# Variants of a minibinder against a Prevotellaceae conserved domain protein

The starting design is an 86-residue helical minibinder that has no reliably predicted position on its target, a conserved domain protein from Prevotellaceae. All structures and changes in binding described here are computed from modelled interfaces, and none is measured.

Target sequence, possibly a single domain of the protein: MTYDQQILSILTSVGDKGISVMQVSKHVYNMNLSFFYTPDLNEIRAYVQQYLLKNSKSPQSLIESTGRRGYYRLNTQNNPDARQLMLEFGSSL

Starting design: HLTYREQLRRLGERREEEAAPLLSPEERAVWRRIVEASVETPLPGAEAAGLSAEEAAENATPEETRISLALLDLMFQTFMEQVRAQ

Each step edits the parent, meaning the best design so far, and is compared with it. Edited positions always belong to the binder.

## Step 1: Pro42Asn

Pro42 lies in a loop and, with the parent's placement uncertain, has no assignable contacts. Pro42Asn appears to have no effect on predicted binding. Removing proline may loosen the loop, but the variant finds no definite placement either, and Pro42 stays.

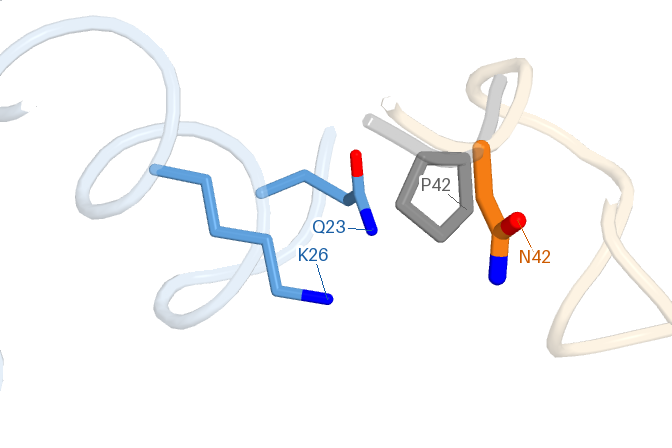
Pro42Asn near target Gln23 and Lys26, with the old side chain in gray, the new one in orange and target residues in blue. Each close-up shows one of several predicted models, with close polar atoms joined by dashes; the discussion ignores those that don't recur across predictions.

## Step 2: Val30Leu + Gln77Trp

Val30 in helix 2 and Gln77 in helix 4, neither with known partners, both become larger. As far as modelled binding goes, the pair is neutral. Leu30 rests against target Leu33, Ser34 and Phe35, while Trp77 makes no lasting contact. This packing seems insufficient to help, and neither edit is kept.

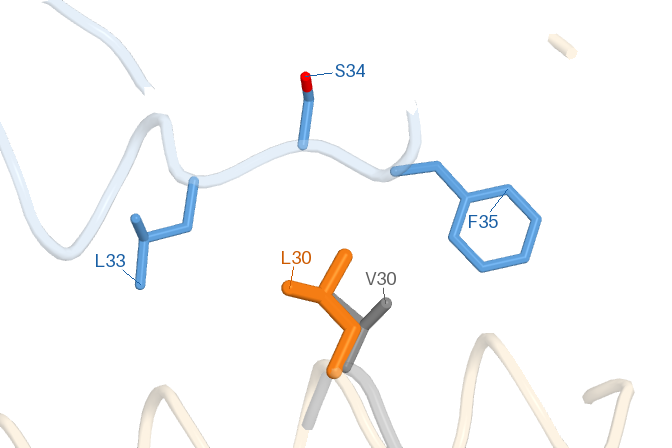
Val30Leu with target Leu33, Ser34 and Phe35.

## Step 3: Ile67Leu + Glu81Met

Both edits fall in helix 4, where the parent's contacts are undefined. In simulations of the complex, the variant is predicted to bind about as favorably as the parent. Reshaping one aliphatic side chain and removing a charge leaves the placement unresolved, and the parent stands.

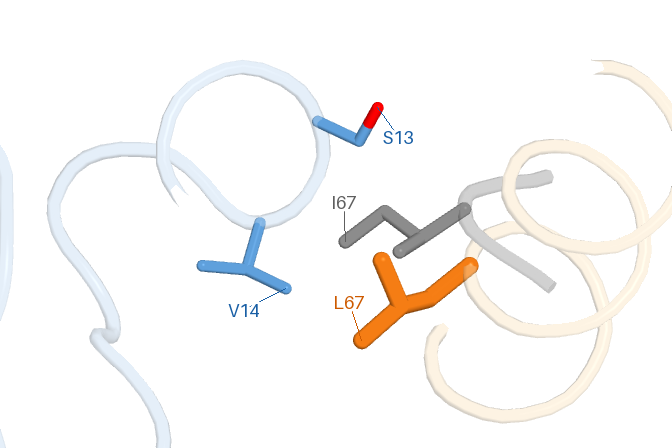
Ile67Leu beside target Ser13 and Val14.

## Step 4: Glu26Ala + Met75Leu

Glu26 in helix 2 loses its charge and Met75 in helix 4 becomes branched; neither has established contacts. The edits appear to leave predicted binding essentially unchanged and are dropped. No dependable interface emerges to interpret.

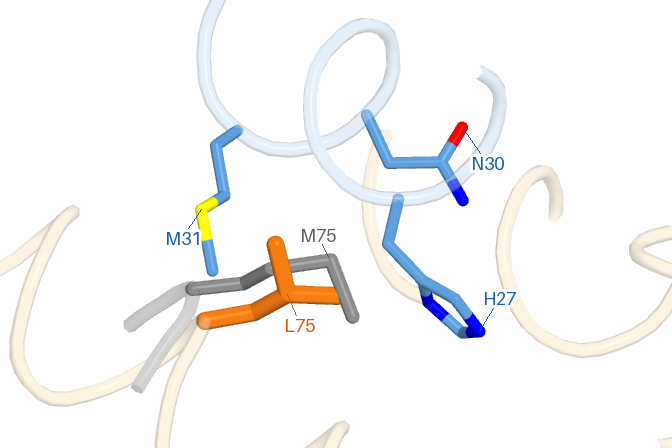
Met75Leu with target His27, Asn30 and Met31.

## Step 5: Ala48Ile + Glu64Met

Larger or less polar side chains replace loop residue Ala48 and Glu64 of helix 4, whose contacts are undetermined. For computed binding, the combination is neutral. Ile48 meets target Tyr71 and Met64 grazes target Lys17, apparently to little advantage. Neither is retained.

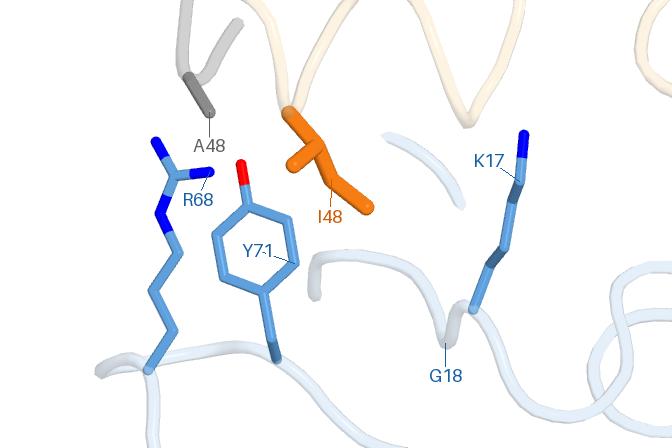
Ala48Ile among target Lys17, Gly18, Arg68 and Tyr71.

## Step 6: Met75Leu + Thr78Ser

Met75 and Thr78 sit about a turn apart in helix 4, without assigned partners. The variant is expected to bind about as well as the parent, which is retained. Leu75 lies against target Asn30 and Met31, while Ser78 only brushes target Met1, Gln6 and Met31. These contacts probably provide little anchoring.

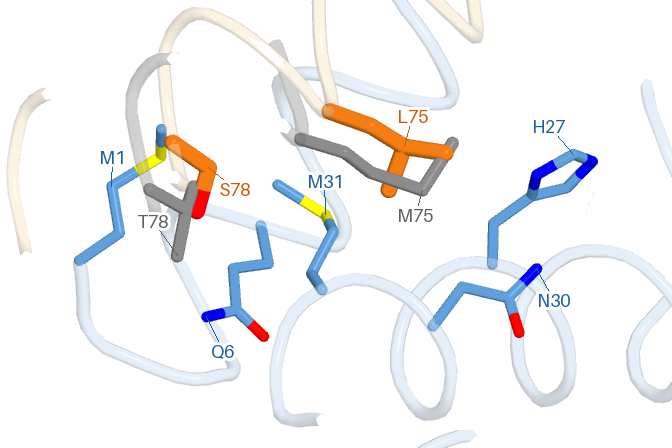
Met75Leu + Thr78Ser with target Met1, Gln6, His27, Asn30 and Met31.

## Step 7: Thr78Ser + Gln82Arg

Thr78 and Gln82, near the end of helix 4, likewise lack defined contacts. Thr78Ser + Gln82Arg appears to improve predicted binding greatly. Ser78 touches target Met1, and Arg82 hydrogen-bonds to the backbone of target Leu33. Arginine's long reach and donor groups suit exposed backbone carbonyls and may fix the binder in place, although this step does not separate the edits. Both enter the new parent.

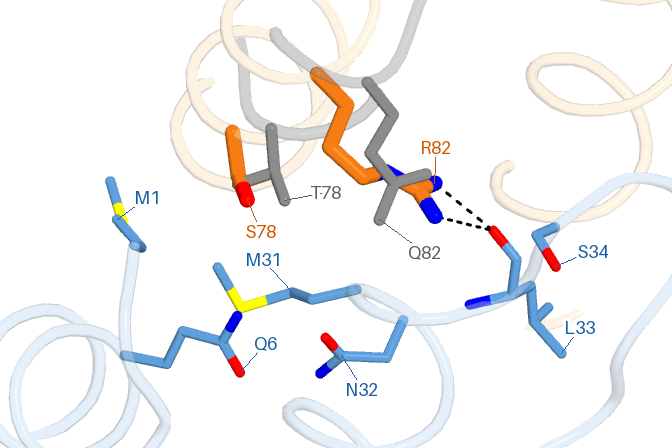
Thr78Ser + Gln82Arg with target Met1, Met31, Asn32 and Leu33.

## Step 8: Glu26Arg + Val30Phe

In helix 2, Glu26 rests on target Phe35, and Val30 on target Ser34 and Phe35. As far as predicted binding goes, the pair is strongly detrimental and is discarded. Both positions keep their partners and Phe30 adds target Leu33, but binder Arg33 and Ile34 lose that leucine, and binder Ser78 leaves target Met1. The ring may crowd out its neighbors, though the charge reversal could also contribute.

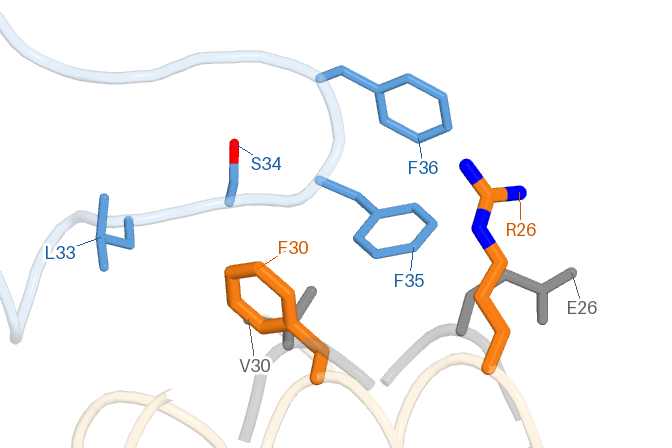
Glu26Arg + Val30Phe beside target Leu33, Ser34, Phe35 and Phe36.

## Step 9: Thr41Phe + Glu64Tyr

Loop residue Thr41 contacts target Lys26 and hydrogen-bonds to target Asn30, while Glu64 skims target Lys17. In simulations, the variant is predicted to bind less favorably than the parent, which stays. Phe41 covers target Lys26, His27 and Asn30 without the hydrogen bond, and Tyr64 leans on target Lys17. Binder Ile34 and Ser38 gain bonds to target Asn30, but binder Ser78 and Glu81 lose target Met1. The added bulk may shift the binder unfavorably.

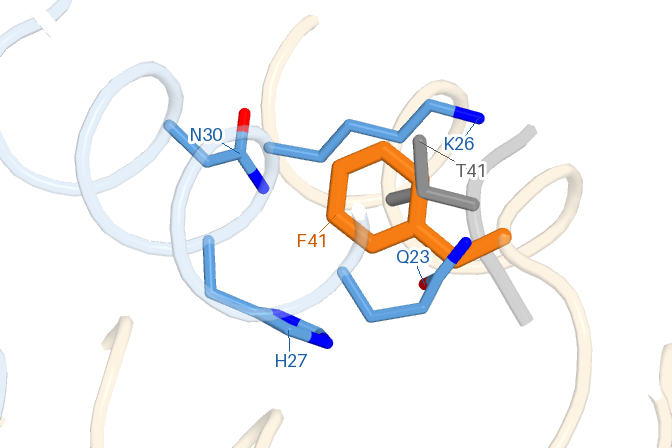
Thr41Phe with target Gln23, Lys26, His27 and Asn30.

## Step 10: Arg82Phe

Arg82 hydrogen-bonds to the backbone of target Leu33. Arg82Phe appears to impair predicted binding severely. Phe82 finds no stable partner, and its ring cannot donate the bond. This single edit suggests that the arginine is a major anchor, and it remains.

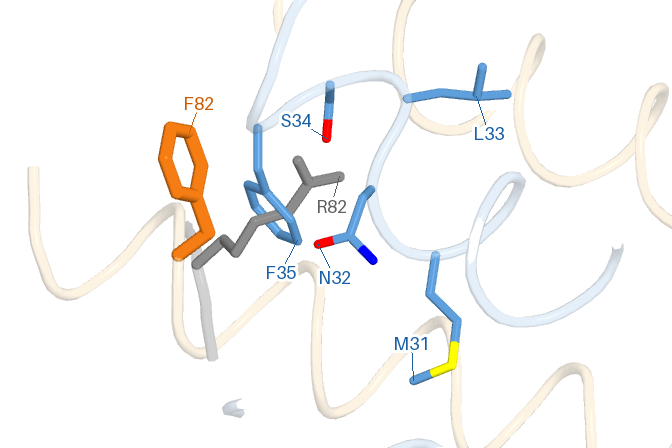
Arg82Phe beside the target stretch from Met31 to Phe35.

## Step 11: Val30Leu + Met75Gln

Val30 contacts target Ser34 and Phe35, and Met75 lies across target His27, Asn30 and Met31. For modelled binding, the pair is highly detrimental and is not kept. Leu30 adds target Leu33, which binder Arg33 loses, and Gln75 retains only target Met31. Binder Ser78 trades target Met1 for a bond to the backbone of target Met31. Reduced packing at position 75 and crowding at position 30 are both plausible causes.

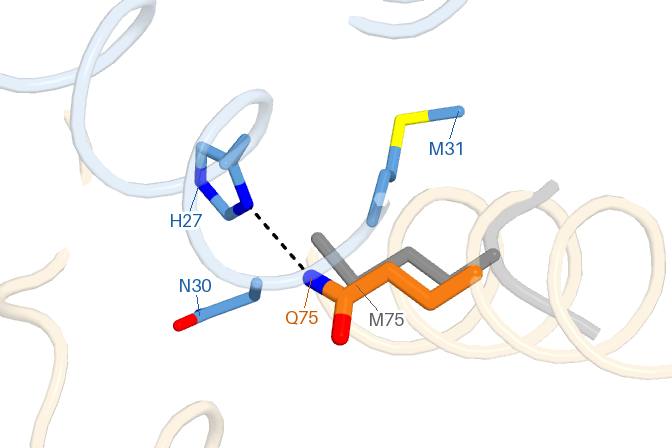
Met75Gln with target His27, Asn30 and Met31.

## Step 12: Val30Arg + Leu74Tyr

Val30 sits against target Ser34 and Phe35, while Leu74 of helix 4 nestles among target Met1, Ser9, Ile10 and Met31. The variant is predicted to bind far less favorably than the parent and is rejected. Its placement becomes uncertain, so new contacts cannot be read. These largely nonpolar patches may not accommodate a charge, a bulky phenol, or both.

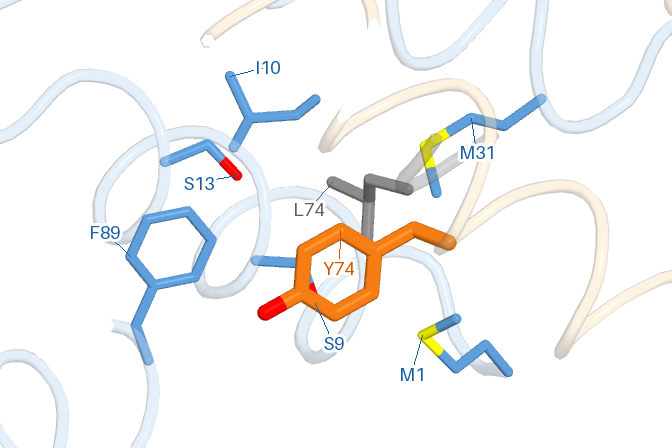
Leu74Tyr among target Met1, Ser9, Ile10, Ser13, Met31 and Phe89.

## Step 13: Glu47Ala + Ile67Thr

Loop residue Glu47 hydrogen-bonds to target Ser20 and touches target Gln23; Ile67 meets target Val14. The edits appear to weaken predicted binding and are dropped. Ala47 and Thr67 keep the packing partners, and binder Ala70 reaches target Phe89. However, the bond to target Ser20 disappears, as does one between binder Pro42's backbone and target Gln23. Those losses may explain the decline, as may placing a hydroxyl beside valine.

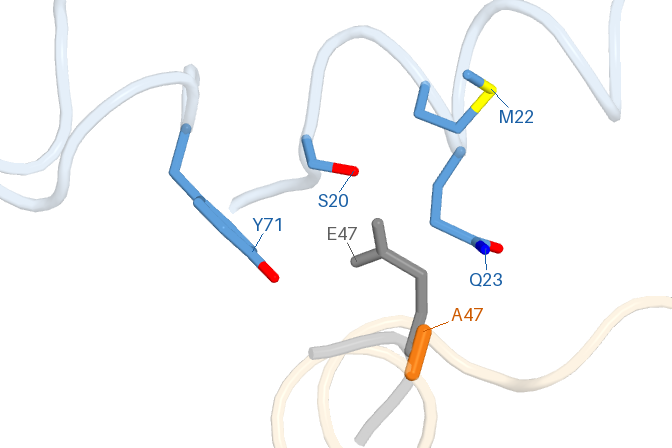
Glu47Ala with target Ser20, Met22, Gln23 and Tyr71.

## Step 14: Ala37Asn

Ala37 in helix 2 touches target Asn30. As far as computed binding goes, Ala37Asn is beneficial. Asn37 keeps the contact and adds a hydrogen bond. Binder Ile34 and Ser38 also gain contacts with target Asn30, and binder Val30 reaches target Leu33. Pairing the amides seems to outweigh binder Thr41 losing target Lys26 and Asn30, and binder Ser78 losing target Met1. The edit is carried forward.

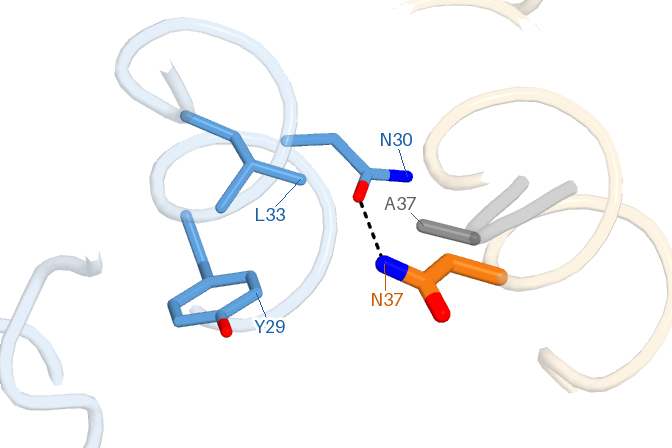
Ala37Asn beside target Tyr29, Asn30 and Leu33.

## Step 15: Glu47Ile

In this parent, Glu47 hydrogen-bonds to target Ser20. From simulations, the Glu47Ile variant is expected to bind far less favorably than the parent. Ile47 merely grazes target Tyr71, binder Ala48 loses target Arg68 and Tyr71, and binder Leu71 loses target His27. Consistent with step 13, the carboxylate probably holds this loop against the target. Glu47 stays.

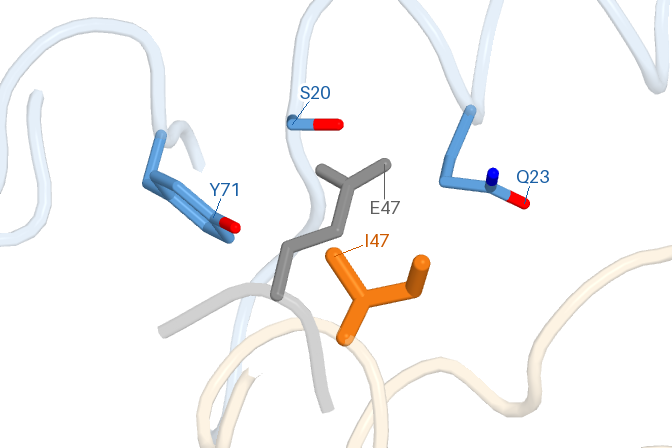
Glu47Ile with target Ser20, Gln23 and Tyr71.

## Step 16: Ala70Leu + Met75Glu

In helix 4, Ala70 has no persistent partner, while Met75 contacts target His27, Asn30 and Met31. Ala70Leu + Met75Glu appears to improve predicted binding. Leu70 reaches target Phe89, and Glu75 hydrogen-bonds to target His27 and Asn30 while still lying against target Asn30 and Met31. Binder Glu81 gains a bond to target Met1's backbone, and binder Ser38 loses its bond to target Asn30. Either the nonpolar contact or the polar pairing could be responsible, and both edits are kept.

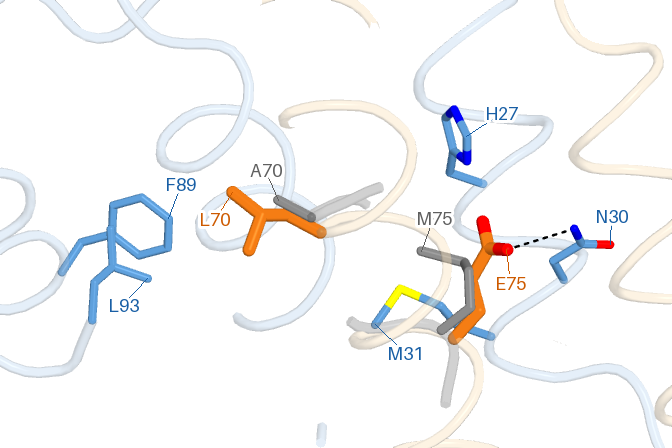
Ala70Leu + Met75Glu with target His27, Asn30, Met31, Phe89 and Leu93.

## Step 17: Leu70Val

Leu70 rests against target Phe89. For predicted binding, Leu70Val is neutral. Valine reaches the same ring, suggesting that either aliphatic side chain suffices. The parent keeps leucine.

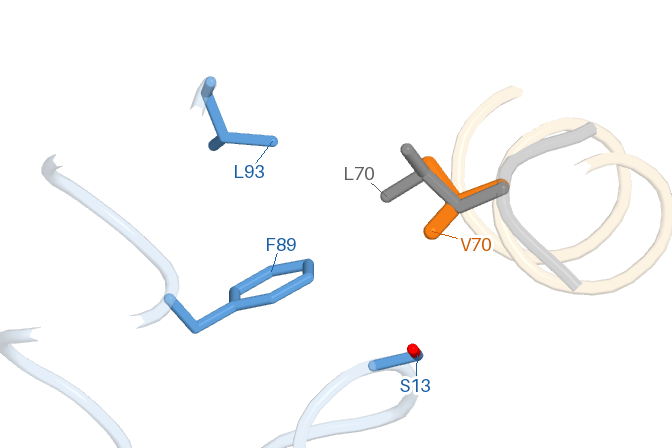
Leu70Val near target Ser13, Phe89 and Leu93.

## Step 18: Glu75Phe

Glu75 hydrogen-bonds to target His27 and Asn30 and touches target Met31. In simulations of the complex, the Glu75Phe variant is predicted to bind less favorably than the parent. Phe75 contacts the same residues without hydrogen bonds, and binder Ile34 loses its backbone bond to target Asn30. Packing alone seems a poor substitute for the carboxylate's bonds, and Glu75 remains.

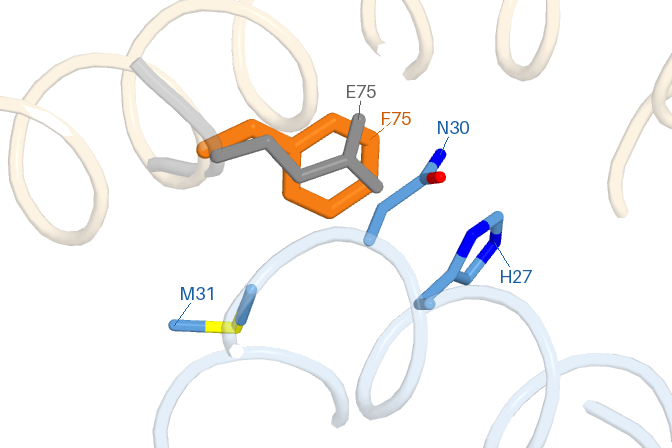
Glu75Phe with target His27, Asn30 and Met31.

## The resulting design

The best design is the step 16 variant, which carries Ala37Asn + Ala70Leu + Met75Glu + Thr78Ser + Gln82Arg. It is predicted to bind far better than the start, through a confidently modelled interface.

Final sequence: HLTYREQLRRLGERREEEAAPLLSPEERAVWRRIVENSVETPLPGAEAAGLSAEEAAENATPEETRISLLLLDLEFQSFMERVRAQ

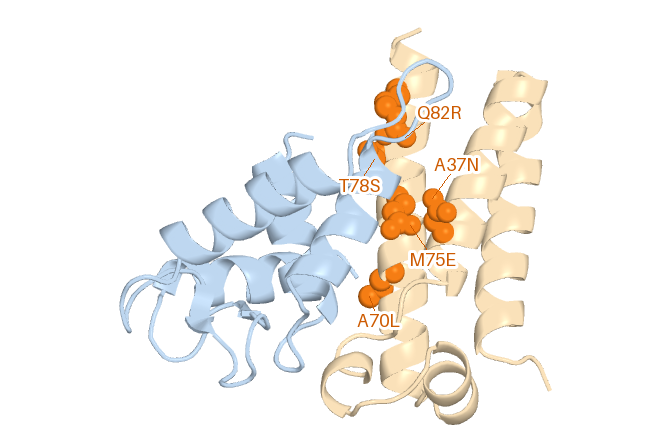
The whole final complex, with the target in pale blue, the binder in pale orange and side chains that differ from the start as orange spheres.

## What the target wants from a binder

The predictions favor well-placed hydrogen-bonding side chains. Binder Arg82 engages the backbone of target Met31 and Leu33, and binder Glu47 engages target Ser20 and Tyr71. Binder Asn37 and Glu75 converge on target Asn30, with Glu75 also reaching target His27. Single edits support each choice, most strongly at positions 47 and 82.

Around these anchors, the predictions favor moderately sized aliphatic residues, though the evidence comes mostly from paired edits. Binder Val30 meets target Leu33 to Phe35, binder Ile67 meets target Val14, and binder Leu74 meets target Ser9. Leucine or valine at position 70 suits target Phe89.

They disfavor nonpolar replacements for binder Glu47, Glu75 and Arg82. Combinations that enlarge binder Val30, Thr41 or Leu74 also fare poorly once the binder is seated, so a local gain in contact should be weighed against what neighboring residues lose.